Q: What surface of the target does this antibody Fv cover?

A: The target is KhpA, an RNA-binding protein from Actinomycetota. The Fv lies along a glutamate-rich strand, reaching the turn at its end and a neighbouring helix. All structures and outcomes here are computed predictions, with no measurement behind them.

Q: The target sequence is: MSEDENISHAEELLVYLITQIVDDKDSVEIEIEESDTKLSMVARVANDDMGRVIGKRGRVANSIRDLVRAAAHKDGIEVEVDFDG

The starting Fv is: VH: QVQLVESGGGVVRPGRSLRLSCAASGFTFSRYSMNWVRQAPGKGLEWVAYIFRDGSDKYYRDSVKGRFTISRDDSKNTLYLQMNSLRTEDTAVYYCARLGKKRSPNIIRPNGLDVWGLGTTVTVSS VL: DIVMTQSPLSLSVTPGEPASISCRSSQSLVSRRGYNKLDWYLQKPGHSPQLLIYLASNRASGVPDRFSGSGSGTEYTLKISRVEAEDVGVYYCMQSVRDSPTFGQGTKLEIK

Structure prediction before any mutation:
Amino acid sequence: MSEDENISHAEELLVYLITQIVDDKDSVEIEIEESDTKLSMVARVANDDMGRVIGKRGRVANSIRDLVRAAAHKDGIEVEVDFDG
Amino acid sequence: QVQLVESGGGVVRPGRSLRLSCAASGFTFSRYSMNWVRQAPGKGLEWVAYIFRDGSDKYYRDSVKGRFTISRDDSKNTLYLQMNSLRTEDTAVYYCARLGKKRSPNIIRPNGLDVWGLGTTVTVSS
Amino acid sequence: DIVMTQSPLSLSVTPGEPASISCRSSQSLVSRRGYNKLDWYLQKPGHSPQLLIYLASNRASGVPDRFSGSGSGTEYTLKISRVEAEDVGVYYCMQSVRDSPTFGQGTKLEIK
Repeated sequence: MSEDENISHAEELLVYLITQIVDDKDSVEIEIEESDTKLSMVARVANDDMGRVIGKRGRVANSIRDLVRAAAHKDGIEVEVDFDG
Repeated sequence: QVQLVESGGGVVRPGRSLRLSCAASGFTFSRYSMNWVRQAPGKGLEWVAYIFRDGSDKYYRDSVKGRFTISRDDSKNTLYLQMNSLRTEDTAVYYCARLGKKRSPNIIRPNGLDVWGLGTTVTVSS
Repeated sequence: DIVMTQSPLSLSVTPGEPASISCRSSQSLVSRRGYNKLDWYLQKPGHSPQLLIYLASNRASGVPDRFSGSGSGTEYTLKISRVEAEDVGVYYCMQSVRDSPTFGQGTKLEIK
């Protein structure tokens, strides 16, 4: 159910993954901008949480990107996920 | 206070170039997508160009594609519009405008052109 | 391009009376995320435009509650419950559902 919905699975998954990883859920900001062909998402977290979200050599961040892209595939949407600290 | 101030307008002949600048203050410029909107004398508003907050994506109205280039320099908090091959129909007041943001739990989305400059006048005539 | 058609193009209102401005689009303004990507702007005489309503129905900061927006899909309405002298100017709707936003032609509001 959602009036006028064209809900992207990508947004829901990104918010879920980050809020499950961080200590400070209230500081999580997912900034979204749409274009005709892609969904741009920038994640910001508390300074003390950034290392946990990025992971050693970026491994956690890259896994998040991969999962979110997979979720977006169903909707035919290209997504870009960036982490900004 | 949040402010946008345009400059660089003037009177030029068709075929010439002008570069408009928009100086931003009172907010973190690099966090915002920006637009140029113009208004011909006695006419309505017309969107011209858009640049994404990190400079990666740019969009133009069809009538200016290939002639106008939008750009930004975040170190100077300045938005630019390079206007080449100017035509008489480009005569207008040019506004820079910030794409605003709406906050909800964890999500921030665009919410309209919430800050506008005062405009700079471009006149293209023989 | 999405064509935005405003009606009426001009109206004259007695102070204290309501006003209503409509905006119709040639295509749906509903984004893939389900939002109505329609904004309303007011340009007072001699001034830059100012944002009134975003996402069809949300008032921008500092906008009095006598302004309200409604609508979905291809038809949208801006209402002013009690017009005041400061409301004089030209009202524009704008779609941002596409990468190339377009404005309506404008509606001039005057005080009778």

How do they meet?

A: HC and LC mark the binder's heavy and light chains, each numbered sequentially, and unprefixed residues are the target's. In CDR-H3, HC N106 and HC I108 pair their backbones with I30 and I32, while HC I107 rests against V15, I30 and I32. Around them, binder arginines and a lysine form salt bridges with E11, E29, E31 and E33. Each step modifies the best design so far, called the template.

Q: What does HC N106→L do in CDR-H3?

A: It underperforms the starting design in silico. Asparagine's side chain hydrogen bonds to the backbone of K25 and V28. Leucine keeps the main-chain pairing with I30 but can only lean against V28, which suggests that this exposed backbone prefers a polar partner.

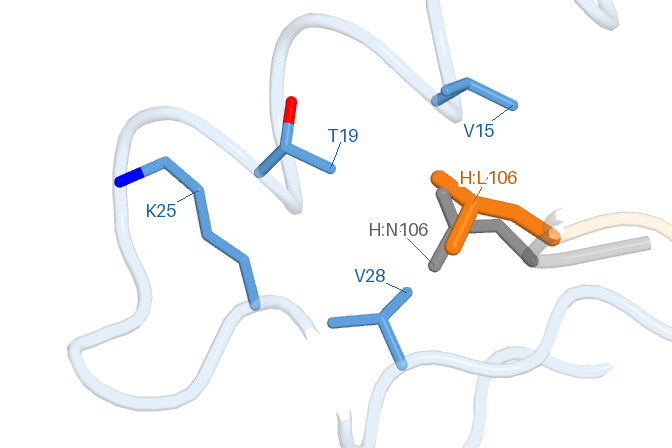
HC N106→L near V15, T19, K25 and V28, with the old side chain gray, the new one orange and target residues blue. In every panel, a dashed line is a polar contact in that particular model; the text goes by what most predictions agree on, which may be fewer bonds.

Q: And HC L99→S, at the base of that loop?

A: This also underperforms. Leucine only grazes E33, and serine has no lasting contact. Elsewhere, HC Y50 loses its hydrogen bond to E33 and LC R32 gains one to E34. These contacts offer no clear explanation, though leucine's bulk may support the loop.

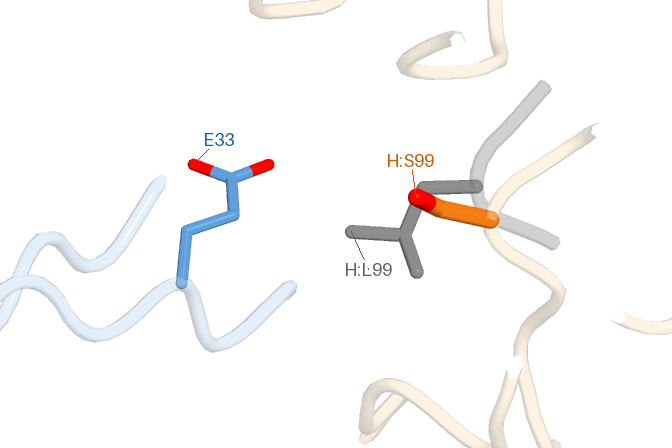
HC L99→S beside target E33.

Q: How does LC G34→A fare in CDR-L1?

A: It comes out about level with the template, so glycine stays. Either residue just brushes N6, and the added methyl group seems to find nothing useful to do.

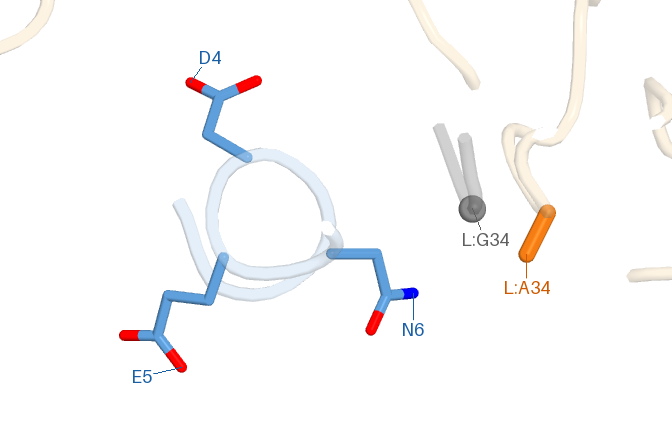
LC G34→A with target D4, E5 and N6.

Q: What about its neighbour, LC Y35→F?

A: That replacement outperforms in silico and enters the template. Tyrosine has no stable contact with the target, whereas phenylalanine settles against E3 and N6. Without a hydroxyl that needs water or a bonding partner, the ring may fit more easily against the target's N-terminal segment.

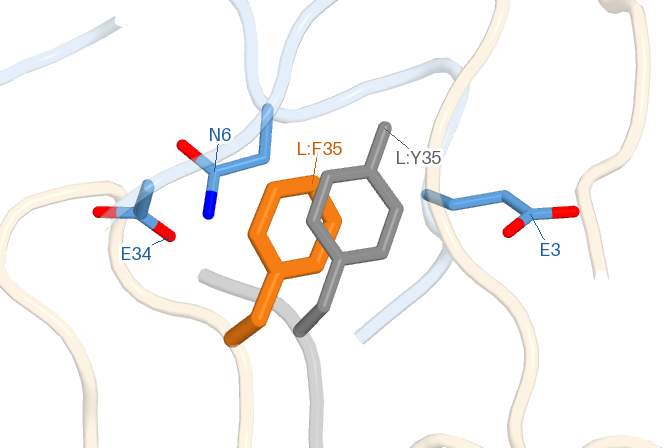
LC Y35→F with target E3, N6 and E34.

Q: Suppose HC F52→N in CDR-H2 comes with HC N106→W and HC P110→H in CDR-H3?

A: Together they underperform the new template. HC F52 lies against E33 and S40, while asparagine hardly reaches E33. Tryptophan adds packing against T19 and V28 but gives up the hydrogen bond to V28, and histidine adds a hydrogen bond to E31. The links from HC S33 to E33 and from HC D57 to K38 also disappear. The losses apparently outweigh the gains, but no single replacement can be blamed.

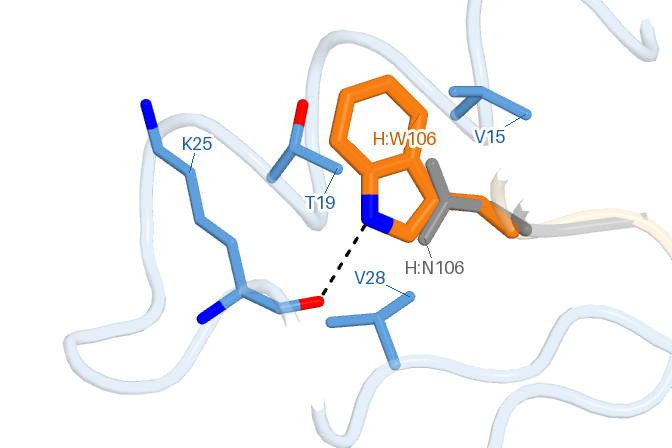
HC N106→W among target V15, T19, K25 and V28.

Q: What happens with HC Y50→H in CDR-H2?

A: The prediction is essentially unchanged, and tyrosine remains. Its hydrogen bond to E33 gives way to a glancing contact from histidine. That bond appears dispensable, perhaps because E33 has other partners in HC S33 and HC R53.

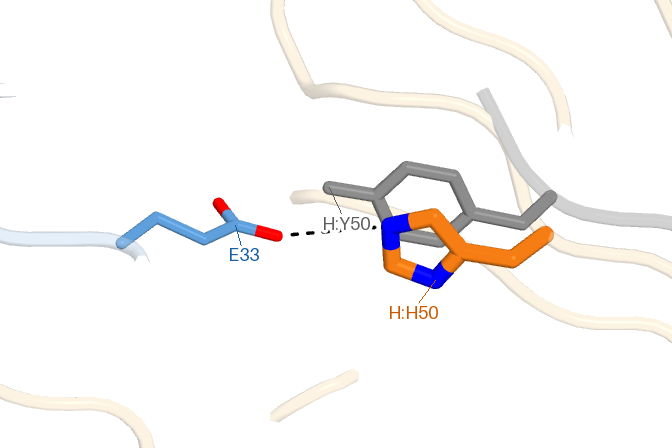
HC Y50→H beside target E33.

Q: And HC I108→K in CDR-H3?

A: It underperforms in silico by a wide margin. Isoleucine lies across E29 and E31 while its backbone bonds to I30 and I32. With lysine, the binder cannot be placed reliably, so there are no new contacts to read. A positive charge might look attractive beside two glutamates, but beta-branched isoleucine favors an extended backbone and can cover their nonpolar stems. Losing it plausibly unsettles the strand pairing.

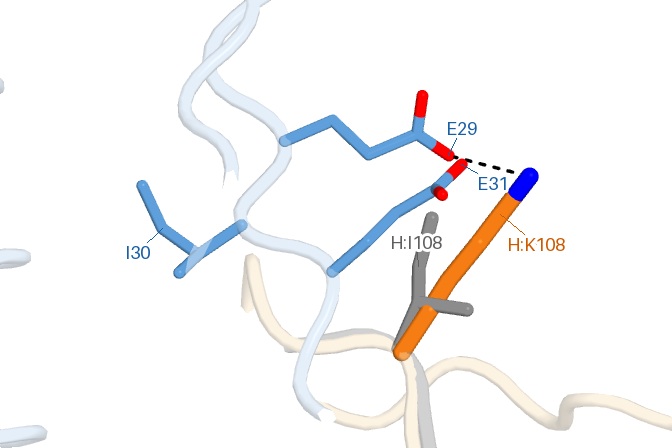
HC I108→K with target E29, I30 and E31.

Q: What comes of HC R103→P, earlier in that loop?

A: The proline version underperforms. In the template, arginine forms a salt bridge with E29 and hydrogen bonds to the backbone of D26 and V28. Proline holds none of these, and bonds from HC S104 to D4 and from LC R32 to S35 and D36 go too. The missing charge is a likely cause, although proline may also distort the loop.

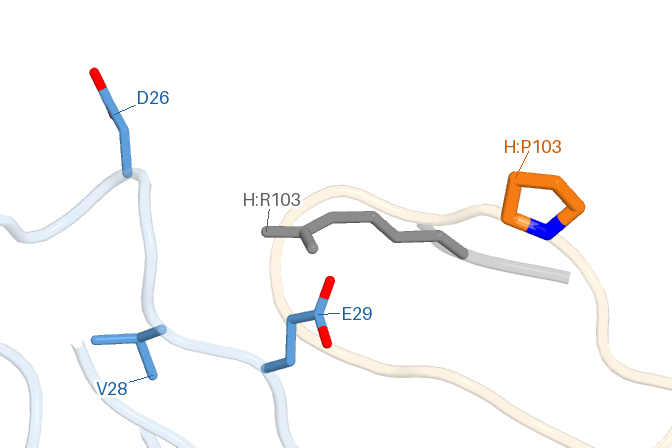
HC R103→P with target D26, V28 and E29.

Q: How about HC R31→K in CDR-H1?

A: Lysine underperforms arginine here. Arginine bridges to E29 and lies against R44 despite their like charges, while lysine merely skims E31. HC R103 also loses its bonds to the target backbone, though LC R98 gains a salt bridge with D36. Arginine's reach and flat head group seem to matter beyond its charge.

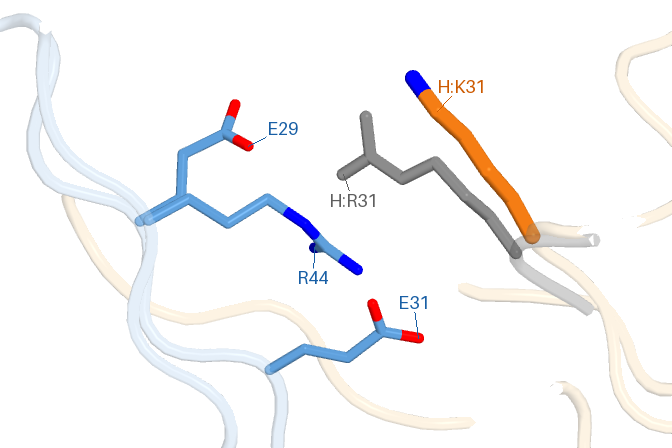
HC R31→K with target E29, E31 and R44.

Q: What if one step combines HC F52→K, HC K102→E and HC R103→K?

A: The trio outperforms the template in silico, and all three are carried forward. In CDR-H2, HC K52 trades the ring's packing for a hydrogen bond to S40, though it sits near the positive K38. In CDR-H3, HC K102 scarcely meets E3, and glutamate there has no steady partner. HC K103 keeps the E29 salt bridge without arginine's bonds to the backbone. Elsewhere, LC R32 gains a salt bridge with E34, while HC S104, HC R109 and HC P110 lose contacts. Which replacement brings the benefit is unresolved.

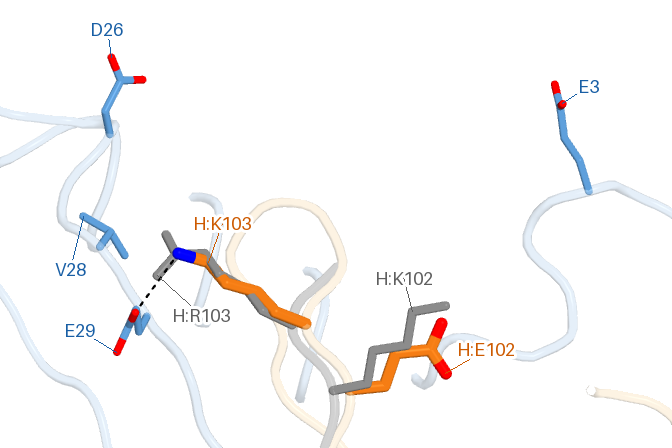
HC R103→K and HC K102→E with target E3, D26, V28 and E29.

Q: And HC P105→G, also in CDR-H3?

A: Glycine outperforms proline and joins the template. Neither makes a persistent target contact, so contacts do not explain the result. One possibility is that a freer backbone helps the following residues lie along the target strand.

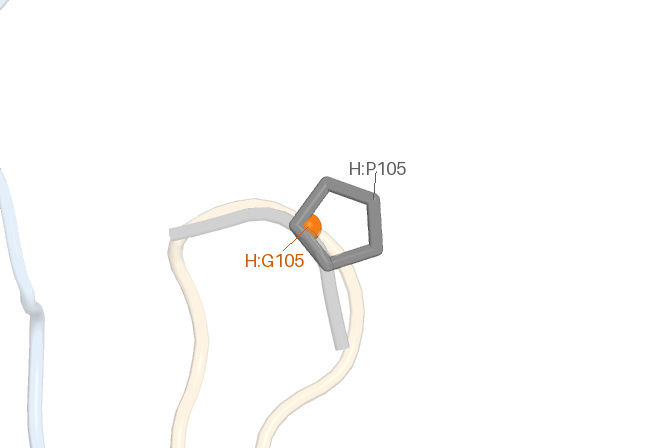
HC P105→G, with no target residue close enough to be drawn.

Q: What does HC R53→W do in CDR-H2?

A: It roughly ties with the template and is not kept. Arginine forms salt bridges with E31 and E33 but sits close to R44, whereas tryptophan rests on V42. LC R32 also loses its E34 bridge, and LC R33 its contact with L39. Nonpolar packing and relief from repulsion may offset those losses.

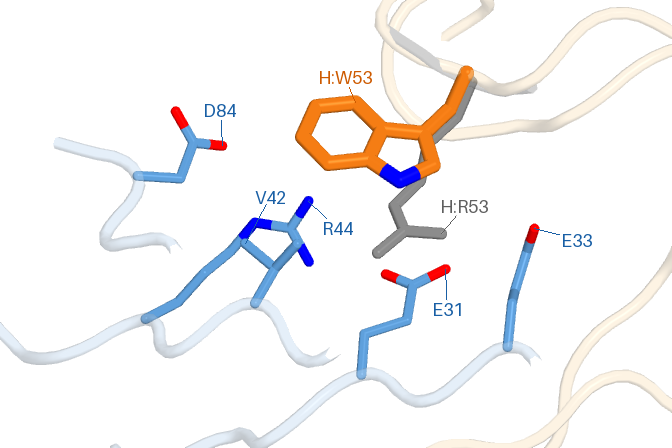
HC R53→W with target E31, E33, V42, R44 and D84.

Q: How does HC Y50→R compare?

A: It performs about the same, so the template stands. The hydrogen bond to E33 goes, and arginine finds no stable partner despite the nearby acid. Contacts from HC I107 to I32 and from LC R32 to E34 also drop out. As with histidine, the tyrosine's bond looks inessential.

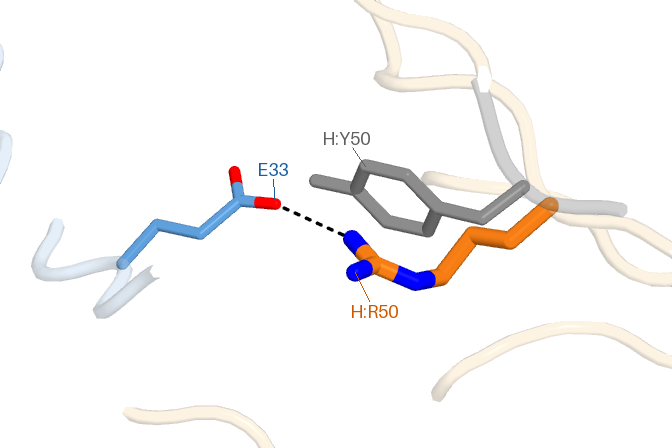
HC Y50→R beside target E33.

Q: And HC D57→E in CDR-H2?

A: There is no appreciable change in silico, and aspartate stays. Both acids form a salt bridge with K38. The longer one approaches the like-charged E80, while HC K52 no longer crowds K38 and LC R32 loses its E34 bridge. These shifts may roughly cancel.

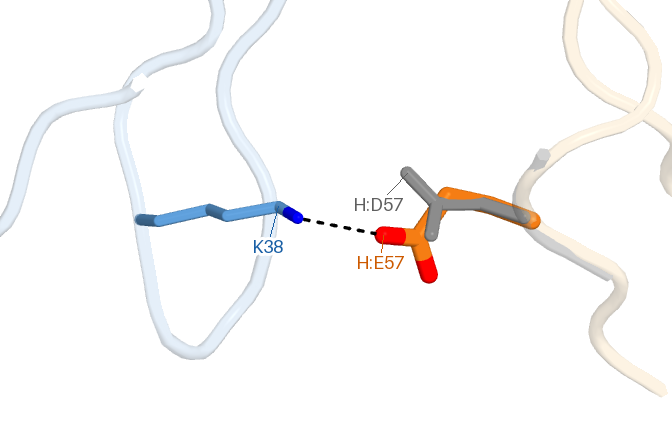
HC D57→E beside target K38.

Q: What about LC R32→N and LC F35→R in CDR-L1, with LC D99→E in CDR-L3?

A: This set underperforms the template. LC R32 bridges to E34 and bonds to the backbone of S35 and D36, whereas asparagine makes only faint contacts. Arginine in place of LC F35 loses the packing against N6. LC E99 exchanges aspartate's hydrogen bonds with D36 for bonds to S35 and T37, and LC R98 gains a bridge to D36. A looser hold by CDR-L1 is a reasonable guess, but the replacements are not separated.

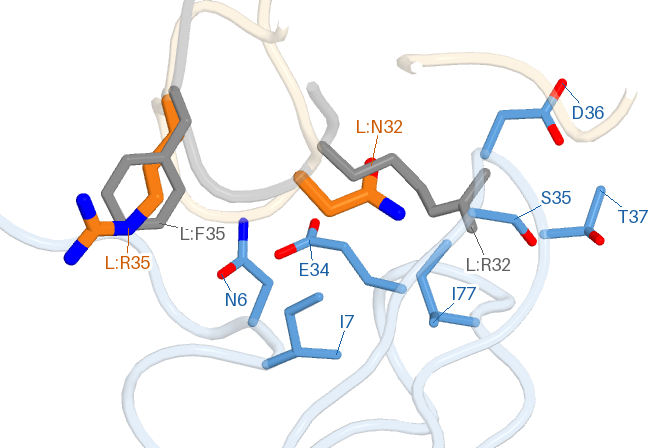
LC R32→N and LC F35→R with target N6, I7, E34, S35, D36, T37 and I77.

Q: Which design comes out best overall?

A: The one carrying LC Y35→F, HC F52→K, HC K102→E, HC R103→K and HC P105→G. It far outperforms the start in silico, and its interface is predicted with confidence.

Its sequence is: VH: QVQLVESGGGVVRPGRSLRLSCAASGFTFSRYSMNWVRQAPGKGLEWVAYIKRDGSDKYYRDSVKGRFTISRDDSKNTLYLQMNSLRTEDTAVYYCARLGKEKSGNIIRPNGLDVWGLGTTVTVSS VL: DIVMTQSPLSLSVTPGEPASISCRSSQSLVSRRGFNKLDWYLQKPGHSPQLLIYLASNRASGVPDRFSGSGSGTEYTLKISRVEAEDVGVYYCMQSVRDSPTFGQGTKLEIK

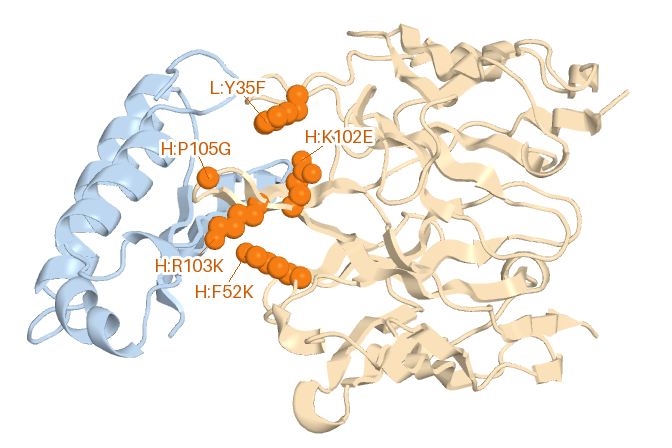
The final complex, with the target pale blue, the binder pale orange and side chains that differ from the start as orange spheres.

Q: So what does this target want from a binder?

A: The predictions favor a CDR-H3 that pairs its backbone with I30 and I32, with a hydrogen-bonding asparagine at HC 106 and branched nonpolar side chains at HC 107 and HC 108. Around that core, they favor positive residues facing the glutamates, including arginine or lysine at HC 103, and they prefer arginine to lysine at HC 31. Arginines at LC 32, LC 33 and HC 109 fit the pattern, though like HC I107 they are never varied alone. Phenylalanine at LC 35, glycine at HC 105 and leucine at HC 99 are each preferred to the alternative tried, the latter two with little or no target contact.

HC 50 and HC 53 tolerate quite different side chains, and either acid serves at HC 57. The changes to avoid are leucine at HC 106, proline at HC 103, serine at HC 99 and, above all, lysine at HC 108, however acidic its surroundings look.